Sequence changes in a minibinder against an SgcJ/EcaC family oxidoreductase

The target is an SgcJ/EcaC family oxidoreductase from Sphingomonadales.

Target sequence: MRKSLLLLTVPALLTACQASETPADDPAGASAAATADTGAEEQAIRQQVDRWLQLVEAKDAETIAGLYTEDGAVMPPNAPIGKGRAAIKETWAAMMQTPGFALTFEPEEILVAASGDLALDRGTYRLTVAPDGTPVTDTGKYVVVWRNVGGEWKAAADIFNSDLPAGGG

Starting binder sequence: NDPNARPTVSQVIAMQLALPGARSTLRAAGILSPDNPELERELDEIAREMVRTGGRGVPPEIARRYEELYAEGKRKVAELNQ

Computed backbone of the complex, before any changes:
């Protein structure tokens, strides 16, 4: 009686533990979230970059400003920092009104913090303007600091400058 | 600097970004208003030339005219804030 009860109890407890680990378990989703799936967050940031490029093509400065955090900043070369969405909208609207304006940019490296709520995006851009009707093209580099706000990646800081020697000074 | 050299993209963009602030100063001073459309046209021509050259190679008389207007605007704004 004594040893037979212990044998039955032990196997049943181990089986119940294994069974409770199985039901309603989504181990891939839960485990990935717990270990900060930086690949998924990097892909989400790349999607925001693609959306941003579409808005630049459309010259939609209002919606571009919405891609930034409310206290975000754009930092163009040789111009004051644009703090907050109203100033960011004004900066983008002014740049995109330049005759012949065309801009593309892409990330070269996205480093997502282990927390999954902060990322560094370092990339390159190509910018064309045609102030006299003849296009001139420049390449440069940028850094964007991304924050995840309410499940959406937003630009908190955005700094960029040309690869060419400083010609403005 | 070569005054005939084409401006860099950075020079063009920097000039384009400066124009709204300059106009805002002149409006705050009462120098730009709906009542002075001739001055508005003059500043539009100056602004186009400034963007076209990236702030370089602007004819001296245009540069002096712009500086005079801007200095007057800043002086008037300073007087209003006293």
């Amino acid at each position: 009686m004594r040893k037979s009860l212990l044998l039955l109890t032990v196997p049943a407890l181990l089986t119940a533990c294994q069974a409770s680990e199985t039901p309603a378990d989504d181990p891939a989703g839960a485990s990935a979230a717990a270990t900060a799936d930086t690949g998924a967050e990097e892909q989400a940031i790349r999607q925001q970059v693609d959306r941003w490029l579409q808005l630049v093509e459309a010259k939609d400065a209002e919606t571009i400003a919405g891609l930034y955090t409310e206290d975000g900043a754009v930092m163009p070369p040789n111009a004051p920092i644009g703090k907050g969405r109203a100033a960011i909208k004004e900066t983008w609207a002014a740049m995109m009104q330049t005759p012949g304006f065309a801009l593309t940019f892409e990330p070269e490296e996205i480093l997502v913090a282990a927390s999954g709520d902060l990322a560094l995006d370092r990339g390159t851009y190509r910018l064309t303007v045609a102030p006299d009707g003849t296009p001139v093209t420049d390449t440069g580099k940028y850094v964007v600091v991304w924050r995840n706000v309410g499940g959406e990646w937003k630009a908190a800081a955005d700094i960029f400058n040309s690869d060419l020697p400083a010609g403005g000074g | 600097n070569d005054p005939n050299a084409r401006p860099t993209v950075s020079q063009v963009i920097a000039m384009q970004l400066a124009l709204p602030g300059a106009r805002s100063t002149l409006r705050a001073a009462g120098i730009l208003s709906p009542d002075n459309p001739e001055l508005e046209r003059e500043l539009d021509e100056i602004a186009r030339e400034m963007v076209r050259t990236g702030g370089r190679g602007v004819p001296p008389e245009i540069a002096r005219r712009y500086e005079e207007l801007y200095a007057e605007g800043k002086r008037k704004v300073a007087e209003l804030n006293q």

Every structure and every effect on binding described here comes from computation rather than experiment.

Round 1. When Q11M and L17F are modeled together in the binder's first helix, the complex is destabilized. Q11 originally hydrogen-bonds to the backbone of target G167, and L17 nestles among target P76, A79, T91 and M95. Methionine cannot keep that bond, and phenylalanine may crowd the leucine site, but the variant cannot be placed reliably and neither change can be blamed alone.

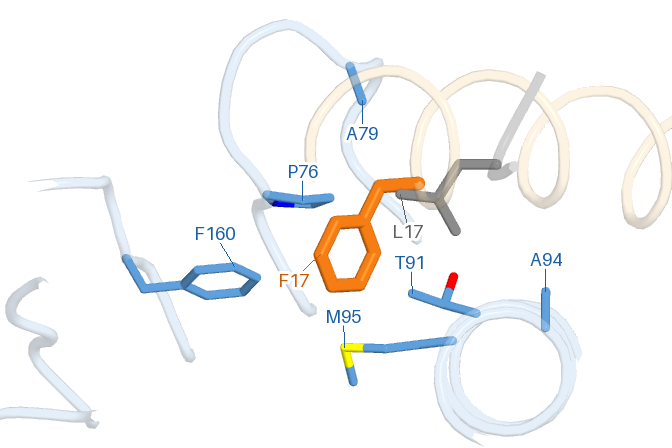
L17F beside target P76, A79, T91 and M95, with the old side chain gray, the new one orange and target residues blue. Only one of the repeated predictions is pictured each time, with dashes for its possible hydrogen bonds; the text follows the consensus of the predictions, so the two can differ.

Round 2. Given P7V, in the binder's opening loop, the variant is expected to fall short of the starting design in binding. P7 only grazes target P131 and V136, and the valine's position is uncertain, so contacts explain little. Proline's ring may help by restraining the loop.

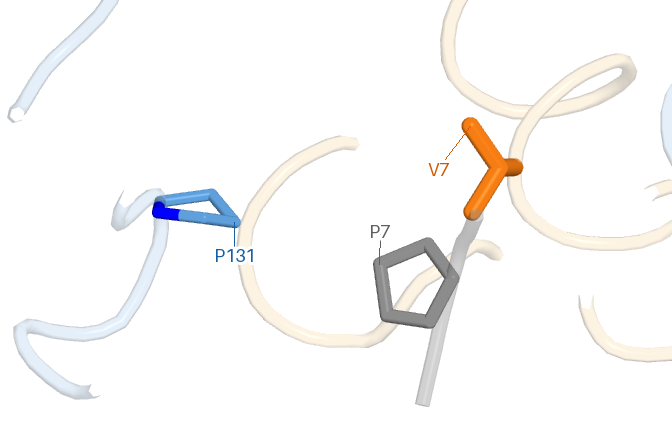
P7V near target P131, with the variant overlaid on the earlier design's pose.

Round 3. Q16M, in the first helix, is predicted to perform worse than the starting design. Q16 rests against target T98, while the variant has no dependable bound arrangement. Methionine offers similar reach without the amide, which suggests that the polar tip matters.

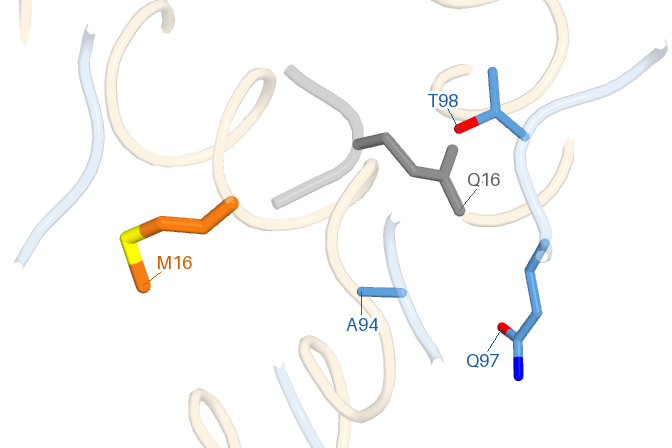
Q16M near target A94, Q97 and T98, overlaid on the earlier design's pose.

Round 4. P20T, also in the first helix, is predicted to leave the binder better able to bind. Proline merely brushes target E90, whereas threonine settles against both E90 and A94. Binder A14 also gains contact with target N78, although binder V9 loses target T137. Replacing proline restores a backbone NH and may let the helix seat more comfortably. P20T is carried forward.

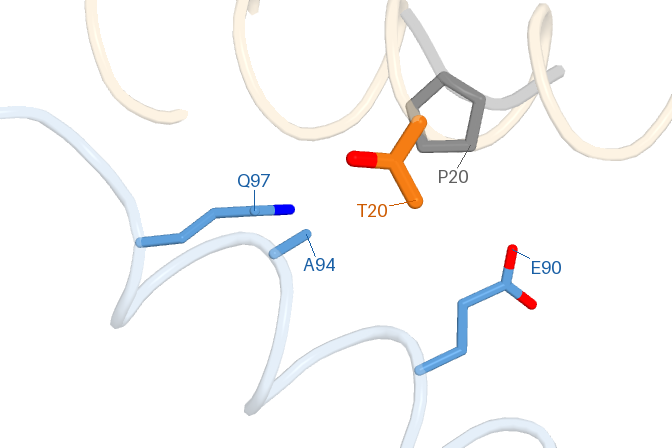
P20T beside target E90, A94 and Q97.

Round 5. When V9Q and V12L are modeled in the first helix, the complex is greatly destabilized relative to the best design so far. V9 lies across target strand residues L127, V129, V136 and D138, and V12 meets target V129 and P131. The variant's placement is unresolved. A polar amide may suit this largely nonpolar surface poorly, and leucine may be too long.

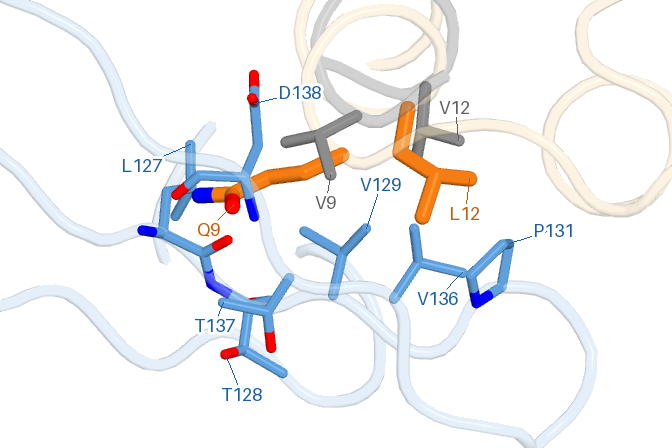
V9Q and V12L near target L127, V129, P131 and V136, overlaid on the earlier design's pose.

Round 6. Given Q16Y, the variant is expected to bind far less well than the best design so far. In that design Q16 leans on target A94, and no trustworthy complex emerges with tyrosine. A broad, rigid ring probably fits poorly where a flexible amide lies along the target's helix.

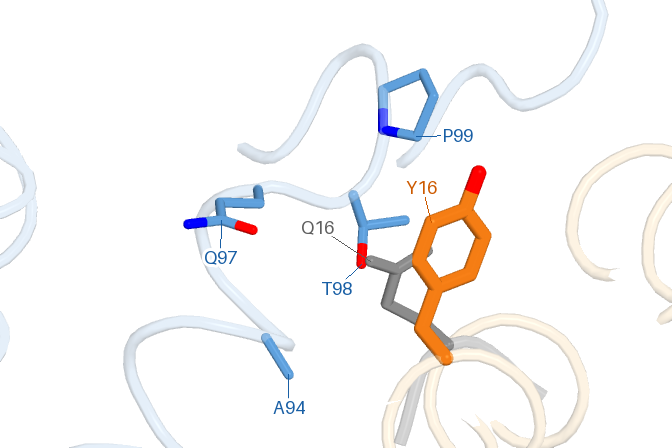
Q16Y beside target A94, Q97, T98 and P99.

Round 7. The variant with R6W in the opening loop and I13K in the first helix is predicted to perform far worse. R6 hydrogen-bonds to the backbone of target T134, and I13 sits among target M95, T98, F101 and L127. The new contacts cannot be determined. Burying lysine's charge in this mostly hydrophobic patch is a plausible cost, but losing arginine may also contribute.

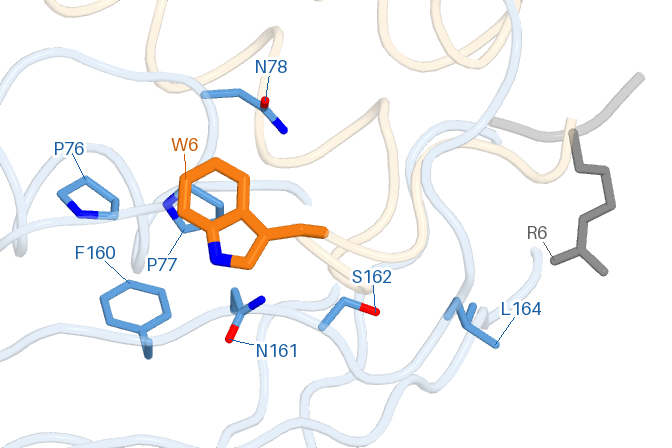
R6W, overlaid on the earlier design's pose, with target P76, P77, N78 and F160.

Round 8. Q16T is predicted to leave the binder less able to bind. Threonine keeps glutamine's contact with target A94, but binder I13 loses target F101 as binder V9 regains target T137. The shorter, beta-branched side chain may shift how the helix sits.

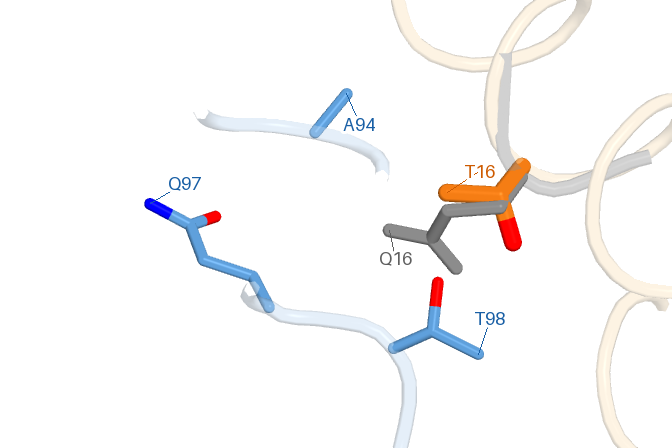
Q16T beside target A94, Q97 and T98.

Round 9. When Q11E and G21S are modeled in the first helix, the complex is stabilized. Q11 only skims target G167 and G168, and E11, G21 and S21 all lack lasting contact with the target. Binder V9 regains target T137, but that also happens in round 8, so contacts do not explain the gain. Serine might steady the helix relative to glycine. Both changes are kept.

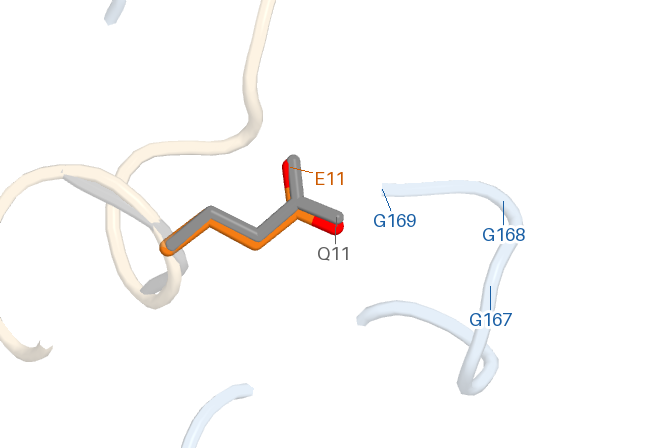
Q11E near target G167, G168 and G169.

Round 10. Given N1K at the binder's amino terminus and L43F in its second helix, the variant is expected to surpass the best design so far in binding. N1's faint contact with target G167 disappears, and neither leucine nor phenylalanine at 43 engages the target. Binder R52 does gain contact with target P131, so the benefit may be indirect. The changes share the credit and are carried forward together.

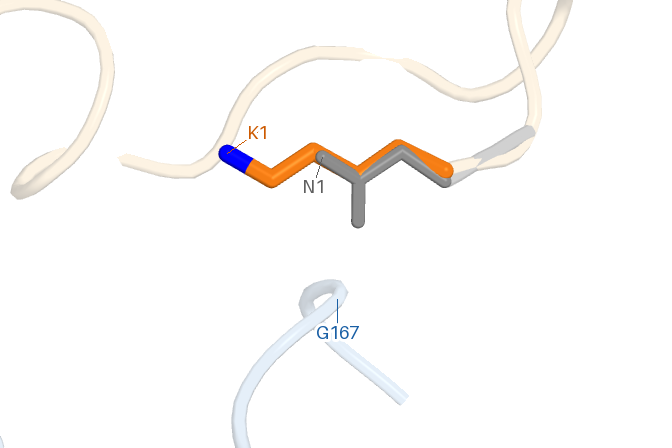
N1K with target G167.

Round 11. The variant with A14L and Q16H, both in the first helix, is predicted to perform far worse. A14 lightly touches target P77 and N78, while Q16 now hydrogen-bonds to the backbone of target A94 and rests on T98. How the variant would dock is unclear. Leucine may lack room, or histidine may fail to reproduce glutamine's bond.

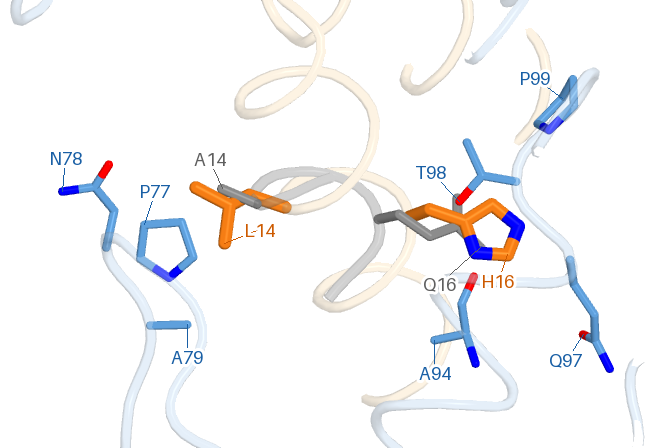
A14L and Q16H with target P77, N78, A94 and T98.

Round 12. R6L is predicted to leave the binder less able to bind. Arginine forms a salt bridge with target D132 and lies against T134, hydrogen-bonding to its backbone. Leucine has neither a charge nor a side-chain donor and keeps none of these contacts, the likely cause of the decline. Binder Q16 also loses its hydrogen bond, and binder V9 and L17 lose target T137 and A79, respectively.

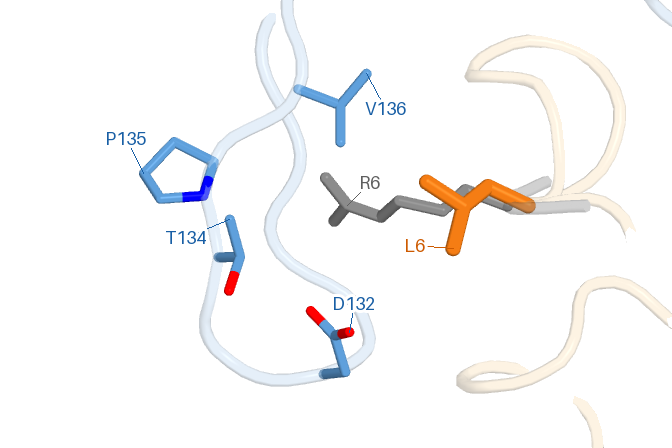
R6L near target D132, T134, P135 and V136.

Round 13. When R6Q is modeled with S10Y in the first helix, the complex is destabilized. Serine hardly reaches the target, whereas tyrosine contacts target P77, N161 and S162 and hydrogen-bonds to Y125. However, Q6 trades arginine's salt bridge and hydrogen bond for contact with target V136, and binder Q16 again loses its bond. The added contacts apparently do not offset the losses, though S10Y is not tested alone.

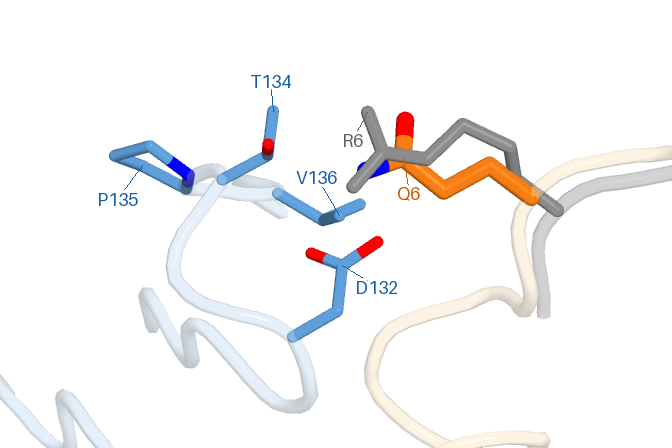
R6Q near target D132, T134, P135 and V136.

Round 14. Given S21D, the variant is expected to roughly equal the best design so far in binding. Neither side chain holds a contact with the target, which probably explains why a charge is tolerated. S21 stays.

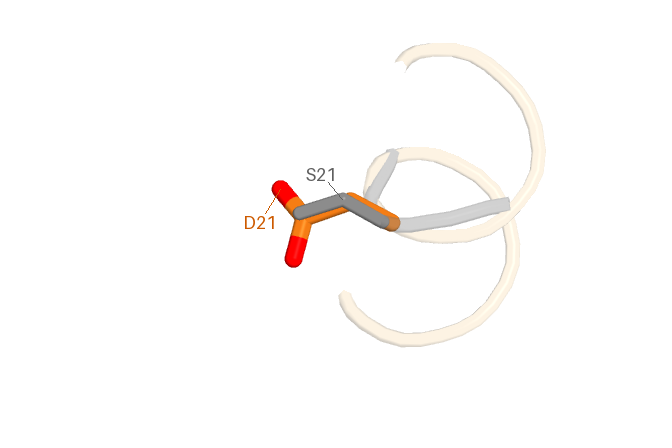
S21D, with no target residue close enough to draw.

Round 15. The variant with V12L and L17I is predicted to perform far worse. L12 keeps target P131 but loses V129, while I17 touches the same target residues as leucine. Binder R6 loses its hold on target T134, and binder S24 gains a hydrogen bond to target E90. These shifts suggest that even conservative changes in shape can reseat the helix, although the pair's effects cannot be separated.

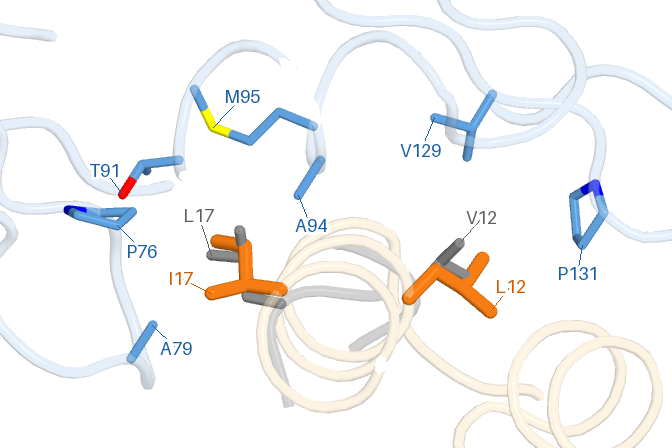
V12L and L17I with target P76, A79, T91, M95, V129 and P131.

Round 16. T8S in the opening loop and S24L in the first helix are predicted to leave the binder less able to bind. Position 8 exchanges a glancing contact with target G168 for one with G169, and neither residue at 24 steadily meets the target. Elsewhere, binder Q16 loses its hydrogen bond and binder T20 loses target E90, so the cost may be indirect.

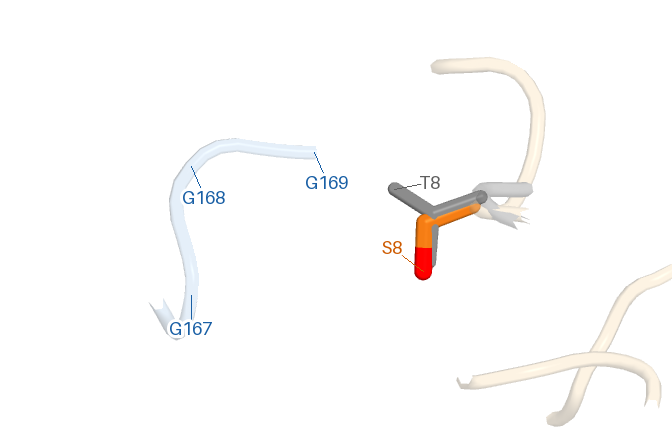
T8S near target G167, G168 and G169.

The best design overall comes from round 10 and carries N1K, Q11E, P20T, G21S and L43F. It is predicted to bind far better than the start, with a confidently modeled interface.

Final binder sequence: KDPNARPTVSEVIAMQLALTSARSTLRAAGILSPDNPELEREFDEIAREMVRTGGRGVPPEIARRYEELYAEGKRKVAELNQ

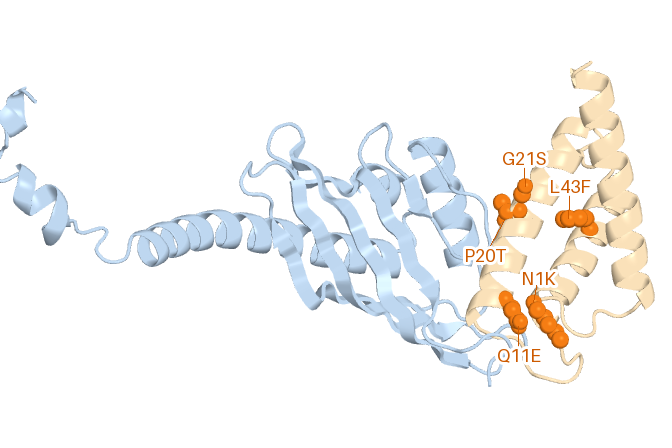
The whole final complex, with the target pale blue, the binder pale orange and side chains that differ from the start as orange spheres.

The predictions favor a binder helix with a closely fitted hydrophobic face: valines at 9 and 12 against the target's strands around V129, isoleucine at 13 against target M95, F101 and L127, and leucine at 17 among target P76, A79, T91 and M95. Polar residues border this face. They are arginine at 6 for target D132 and T134, glutamine at 16 for target A94 and T98, threonine rather than proline at 20 for target E90 and A94, and arginine at 52 against target P131 and D132.

Away from direct contact, binder E11 with S21 and K1 with F43 are favored as pairs, and position 21 also accepts aspartate. The predictions argue against replacing binder R6, P7 or Q16. On the evidence of paired changes, they also disfavor adding polarity, charge, bulk or different branching to the hydrophobic face.